# Side-chain edits in a nanobody designed against a plasmid stabilization protein

The target was a plasmid stabilization protein from unclassified Opitutaceae.

Target sequence: MPPGYDFSLSSKAIRSLLGASTRWRRMTMDAIEQLAGNPFAEADLKESSSEGRTYPVVVRENIIITYWVDHGARIVHVMLIEFVKD

Starting nanobody, numbered sequentially along the chain: QVQLVETGGGLVQPGGSLKLSCAASGSISRMKVIGWYRQAPGKQRELVATMIGRIQTFSEDSVKGRFTISRDNAKNTVYLQMNSLKPEDTAVYYCNAFAKLRYWEDYWGQGTQVTVSS

The two are predicted to dock like this:
Amino acid sequence: MPPGYDFSLSSKAIRSLLGASTRWRRMTMDAIEQLAGNPFAEADLKESSSEGRTYPVVVRENIIITYWVDHGARIVHVMLIEFVKD
Amino acid sequence: QVQLVETGGGLVQPGGSLKLSCAASGSISRMKVIGWYRQAPGKQRELVATMIGRIQTFSEDSVKGRFTISRDNAKNTVYLQMNSLKPEDTAVYYCNAFAKLRYWEDYWGQGTQVTVSS
Repeated sequence: MPPGYDFSLSSKAIRSLLGASTRWRRMTMDAIEQLAGNPFAEADLKESSSEGRTYPVVVRENIIITYWVDHGARIVHVMLIEFVKD
Repeated sequence: QVQLVETGGGLVQPGGSLKLSCAASGSISRMKVIGWYRQAPGKQRELVATMIGRIQTFSEDSVKGRFTISRDNAKNTVYLQMNSLKPEDTAVYYCNAFAKLRYWEDYWGQGTQVTVSS
């Protein structure tokens, strides 16, 4: 069984996840588990913060997840979860 | 199928303590989000505290420092230790798990009443 990483969510990401409808929570959790299960997979794109740091981003339908991978701790840190239009 | 059963509610004076238990019929390690909500009469259900994934907990600001969520994987149980209870903590407390057996689903207990009154 291949080892996956753990995941961790920022406070902002937690509030987005728990405040979402059940449908959005299902899709988001699937995406988070895919990220944690494939920590070396290439992201869909990268976003720069106002501080100049670049974060990998994955897009799943209308869900945008901004994250980074802490390979030392074996944790995928989800920083932001955004739900776009519908 | 997951079943959740809350115990430990009751009547307690302000400043007192209670420990709630949520016993799960399935492995809580498969429950990626498991925790406690509460609902007071006439109010919407609100998050109290939750465990997320294997390593993270989260608590609402109104209960930080007073309530502690924990789990015992061997007993398949999640706990809410409630200290320094206030009348505004009076509510039915519900255990909730968001788990993927075949599909991601919410599972709710039937709730346990906590009443903080002199």

Nothing was measured experimentally, and all structures and binding outcomes were computed predictions.

## 1. V33I + I52L

The variant V33I + I52L outperformed the starting nanobody in silico and became the working design. In CDR1, valine had only grazed target L18 and M29, whereas the longer isoleucine rested against both and reached L17. In CDR2, leucine kept the contact of position 52 with target I14. Fuller coverage of this hydrophobic helical surface was a plausible cause, although the edits were not tested separately.

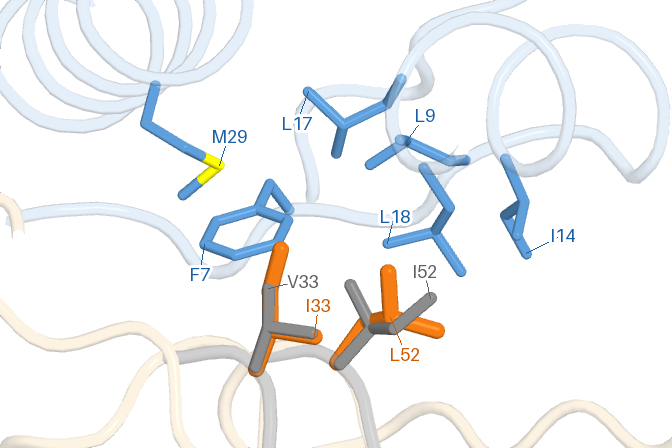
I52L and V33I near target I14, L17, L18 and M29, with old side chains in gray, new ones in orange and target residues in blue. The close-ups each come from a single predicted structure, whose polar contacts are dashed; the discussion ignores those that don't recur across predictions.

## 2. Q56W + D106W

With Q56W + D106W, the modelled interface deteriorated. Q56 in CDR2 had lain along target S8 and L9, hydrogen-bonding to the L9 backbone; tryptophan met target H77 instead. In CDR3, W106 exchanged a salt bridge to target R25 for packing against L17, L18 and R25 and a hydrogen bond to the L17 backbone. The binder shifted, and the added bulk apparently did not repay the lost polar contacts.

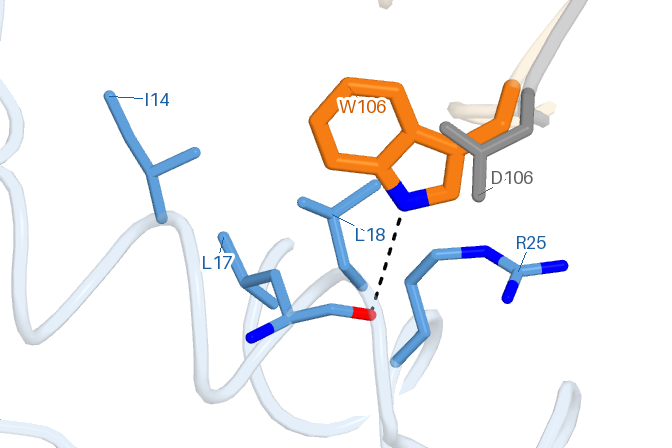
D106W beside target L17, L18 and R25, with the old binder superimposed on the new pose.

## 3. I33L + F98M

I33L + F98M was expected to be a much weaker binder than the working design. Leucine at position 33 kept target L17 and L18 but lost M29, while methionine in CDR3 kept target R25 and M29 but lost R26. The salt bridge from binder R54 to target D6 also disappeared. Both edits preserved hydrophobicity, suggesting that side-chain shape mattered too.

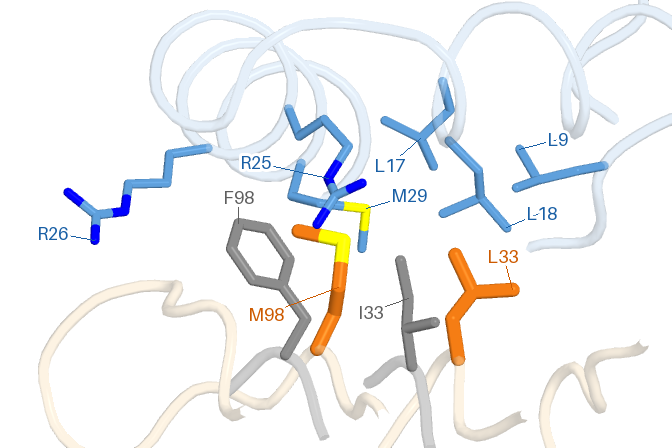
F98M and I33L near target L17, L18, R25, R26 and M29.

## 4. K32S + I34L

The modelled interface improved with K32S + I34L, and both CDR1 edits were carried forward. K32 had touched target M29 and formed a salt bridge with E33. Serine made no lasting contact, nor did either residue at position 34. The benefit may have been indirect, through a rearranged loop: binder R30 now engaged target D6 and the Y5 backbone, and binder M31 reached target F7, although some packing against target L18 was lost.

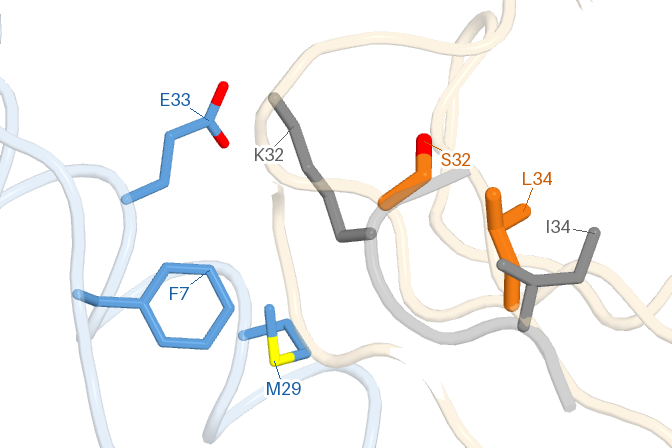
K32S and I34L with target F7, M29 and E33.

## 5. R54K + K100P

R54K + K100P underperformed the new working design by a wide margin in silico. Despite retaining the charge, lysine in CDR2 did not reproduce the arginine's salt bridge to target D6. In CDR3, proline gave up the ionic pairing of K100 with target D30 and E33 and merely brushed E33. Disengaging from both acidic sites probably hurt, and proline may also have constrained the loop.

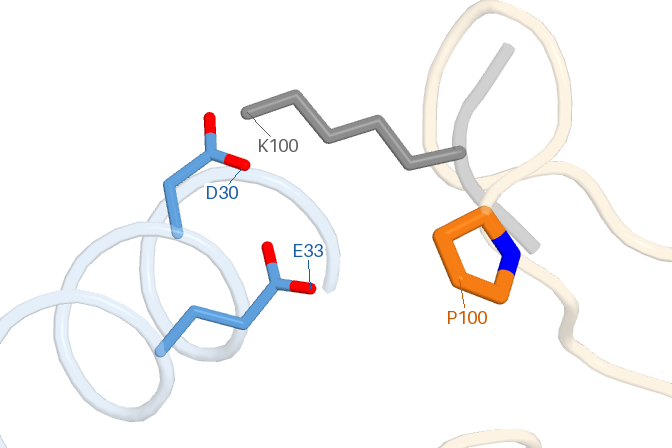
K100P beside target D30 and E33.

## 6. R54D + F98Y

By the model, R54D + F98Y was less likely to bind. Aspartate removed the salt bridge to target D6 and placed a like charge where a complementary one had been. Tyrosine retained packing against target R25 and M29, but met R26 through a backbone hydrogen bond instead. The charge reversal offered a simple explanation, though the tyrosine's share remained unknown.

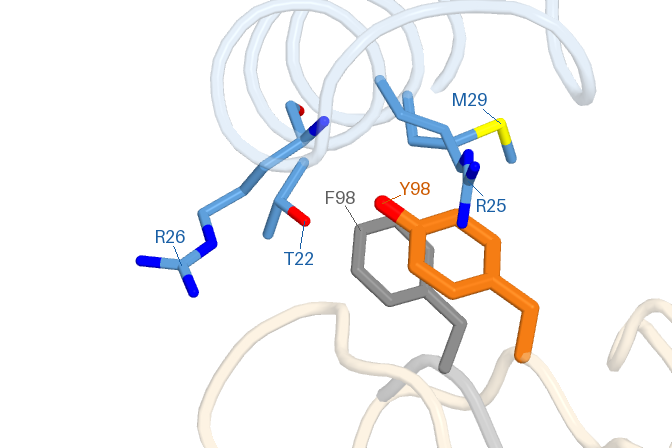
F98Y among target T22, R25, R26 and M29.

## 7. M31V + I33Y

The CDR1 pair M31V + I33Y was predicted to weaken binding. M31 had nestled among target F7, I32, E33 and A36, where the shorter, branched valine held no stable contact. Y33 traded target M29 for L17, L18 and a hydrogen bond to R25. These gains seemingly could not offset the vacated, largely hydrophobic patch.

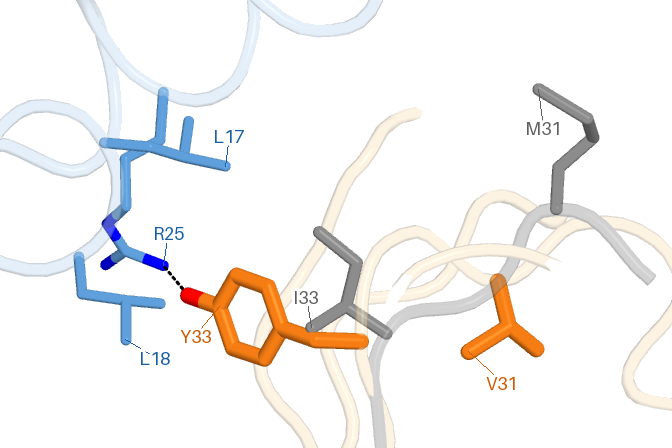
M31V and I33Y with target L17, L18 and R25, the old binder overlaid on the new pose.

## 8. G53W + K100Y

The modelled interface deteriorated sharply with G53W + K100Y. G53 in CDR2 had scarcely reached target F7; tryptophan lay against F7 and M29 and hydrogen-bonded to E33. Y100 touched target M29 but gave up the salt bridges to D30 and E33. The pose moved and binder M31 lost target F7, so crowding by the indole, lost charge pairing or both could have been responsible.

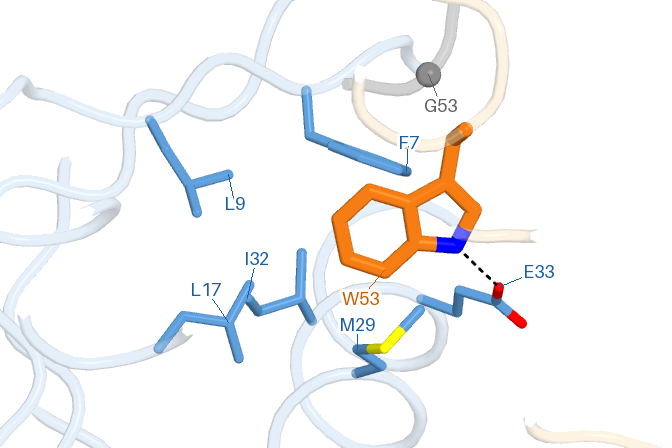
G53W near target F7, M29, I32 and E33.

## 9. R54H + F98W

R54H + F98W underperformed in silico. Histidine still touched target D6, but through a hydrogen bond in place of the salt bridge, and neighboring binder I55 lost target D6 and F7. Tryptophan covered target R25, R26 and M29, as phenylalanine had. A mostly neutral histidine was presumably a poorer partner for aspartate, while the larger ring at position 98 found no new partner.

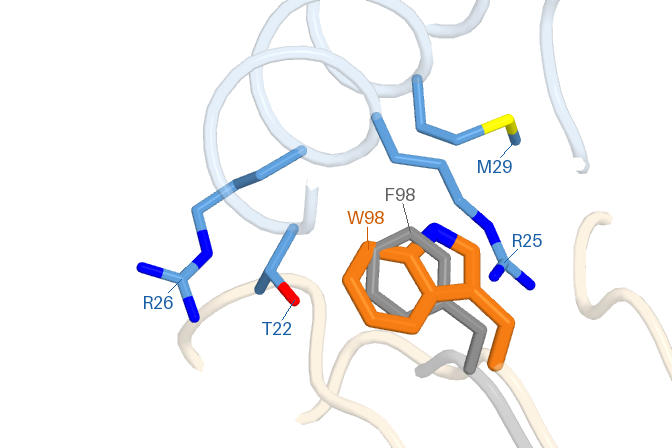
F98W among target T22, R25, R26 and M29.

## 10. R54Y + F58V

The model made R54Y + F58V far less likely to bind. Tyrosine lost the salt bridge to target D6 and established nothing in its place. Further along CDR2, F58 had leaned on target I14, whereas the small valine touched the polar S11. Losing an ionic and a hydrophobic contact in the same loop may have accounted for the size of the decline.

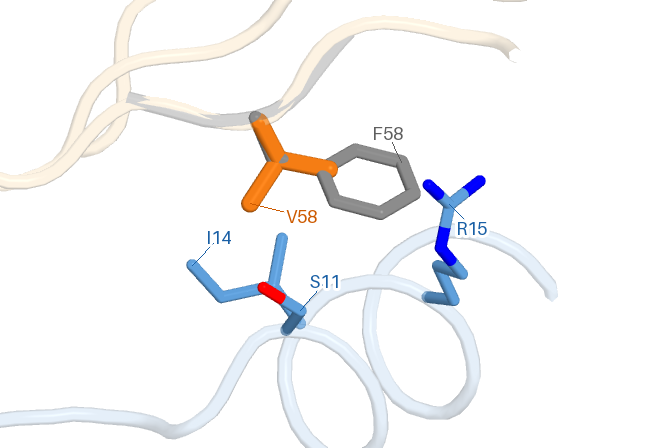
F58V near target S11, I14 and R15, with the old binder aligned to the new pose.

## 11. L52F + Q56S

L52F + Q56S was expected to be a stronger binder and became the working design. L52 had contacted target F7 and I14; phenylalanine kept both and added L9, L17 and L18, spanning the hydrophobic surface between strand and helix. Serine preserved the hydrogen bond to the target L9 backbone, while binder I55 took over the contact with target S8. The broader aromatic packing was a likely contributor, though neither edit was isolated.

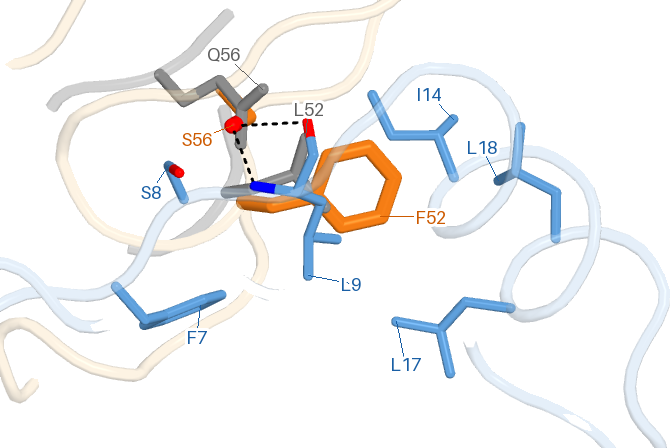
L52F and Q56S with target F7, S8, L9, I14, L17 and L18.

## 12. S56I + F98W

Against this working design, S56I + F98W underperformed heavily in silico. Isoleucine, which lacks a hydroxyl, lost the hydrogen bond to the target L9 backbone and only skimmed S11. Tryptophan added target T22 to the contacts of position 98, but the binder moved and its M31 left target I32 and E33. As in variant 2, a changed pose accompanied the loss of the L9 bond, suggesting an anchoring role.

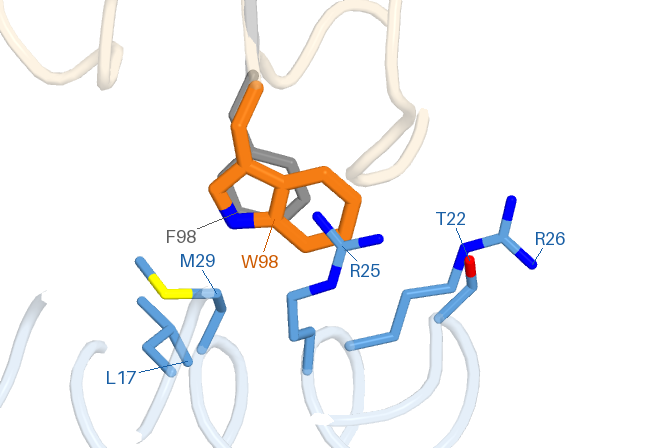
F98W near target T22, R25, R26 and M29, with the old binder superimposed on the new pose.

## 13. R30L + F58D

Much weaker binding was predicted for R30L + F58D. Leucine in CDR1 lost the arginine's hydrogen bonds to the backbone of target G4 and Y5. D58 left target I14 and L18 for a hydrogen bond to S11 and a salt bridge with R15. Binder F52 also lost target I14, L17 and L18, so the new polar contacts appeared to be a poor exchange for hydrophobic burial.

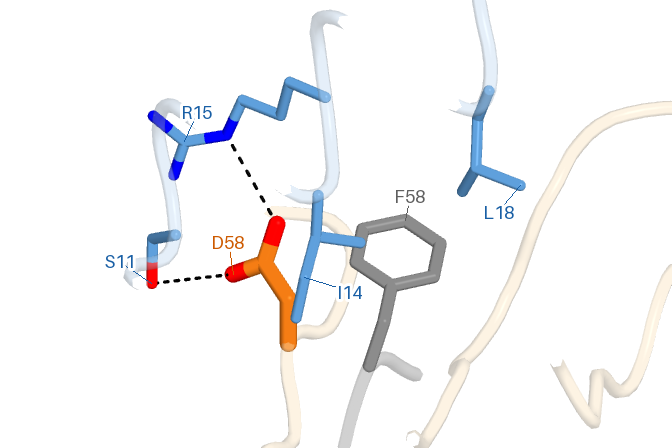
F58D beside target S11, I14, R15 and L18.

## 14. R30E + F58I

With R30E + F58I, the modelled interface deteriorated severely. Glutamate likewise abandoned target G4 and Y5. Isoleucine kept target I14 and added S11 and R15 but lost L18, while binder F52 slipped off target I14 and L17. Hydrophobicity alone seemed insufficient at position 58, where the ring may have helped to seat F52.

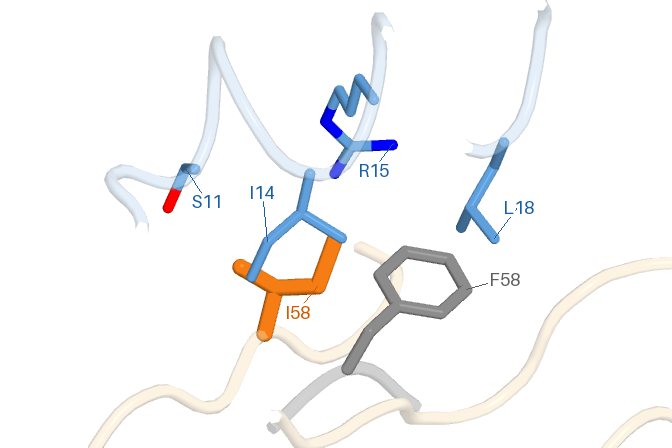
F58I beside target S11, I14, R15 and L18.

## 15. F52I + S56Q

F52I + S56Q, which restored the starting residues at both positions, underperformed in silico. Isoleucine retained target F7, L9 and I14 but fell short of L17 and L18, and binder F58 also lost target L18. Glutamine kept the bond to the target L9 backbone and regained S8. Reduced coverage of the helix was therefore the more evident explanation.

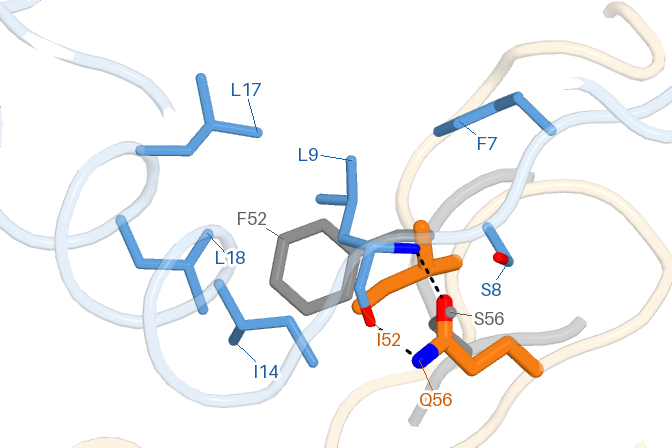
F52I and S56Q with target F7, S8, L9, I14, L17 and L18.

## 16. M31F + T57V

M31F + T57V left predicted binding essentially unchanged, and the working design was retained. Phenylalanine met the same target residues as methionine: F7, I32, E33 and A36. In CDR2, threonine and valine alike only grazed target I14. The patch around binder position 31 thus appeared to accept either large hydrophobic side chain.

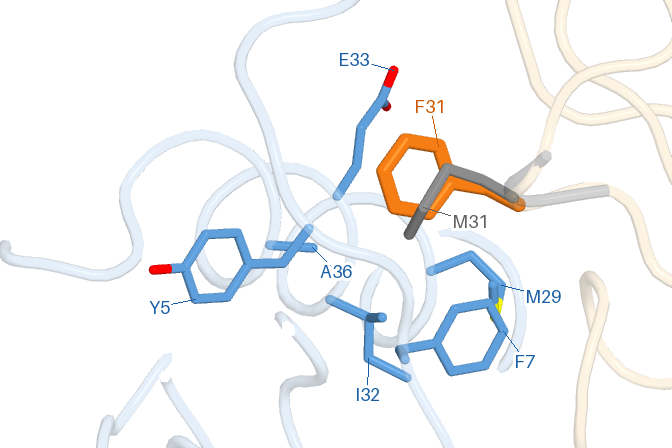
M31F among target F7, I32, E33 and A36.

## 17. R30S + A99T

By the model, R30S + A99T was about as likely to bind as the working design, and it was not adopted. Serine lost the backbone bonds to target G4 and Y5, position 99 in CDR3 made no persistent contact before or after, and binder I33 gained target L17 and R25. The apparent dispensability of R30 pointed toward F58 as the larger loss in variants 13 and 14, without proving it.

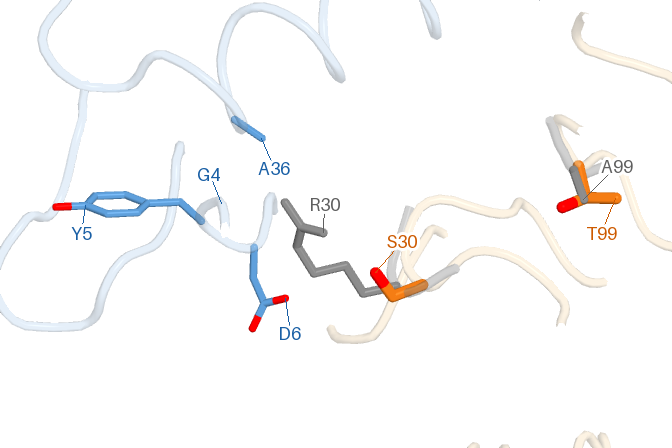
R30S and A99T with target G4, Y5, D6 and A36.

## The final design and what the predictions favored

The best design was variant 11, which differed from the start by K32S + V33I + I34L + I52F + Q56S. It far outperformed the starting nanobody in silico, and its interface was predicted with confidence.

Final sequence: QVQLVETGGGLVQPGGSLKLSCAASGSISRMSILGWYRQAPGKQRELVATMFGRISTFSEDSVKGRFTISRDNAKNTVYLQMNSLKPEDTAVYYCNAFAKLRYWEDYWGQGTQVTVSS

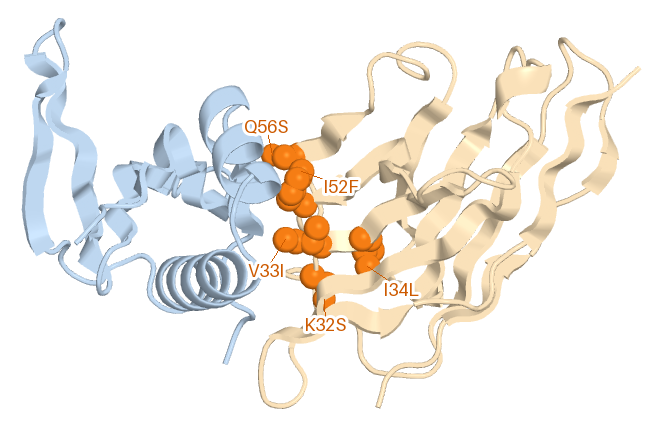
The final complex, with the target in pale blue, the binder in pale orange and side chains that differ from the start as orange spheres.

The predictions favored a binder that covered the hydrophobic surface of target F7, L9, I14, L17 and L18, best achieved with phenylalanines at binder positions 52 and 58. Methionine or phenylalanine at position 31 suited the patch around target I32 and A36. Binder I33, F98 and the unedited W104 gathered around target M29, and a small residue at position 32 accompanied the favored CDR1 arrangement.

Around this core, the preferred polar contacts were a serine at binder position 56 bonding to the target L9 backbone, and complementary charges: binder R54 with target D6, binder K100 with target D30 and E33, and binder D106 with target R25.

The model disfavored variants that replaced those charged residues, even with lysine at position 54, as well as those that placed bulky hydrophobic groups at 53 or 56, shortened 31 to valine, or substituted I33, F52, F58 or F98. Because edits always came in pairs, these preferences for individual positions remained inferences.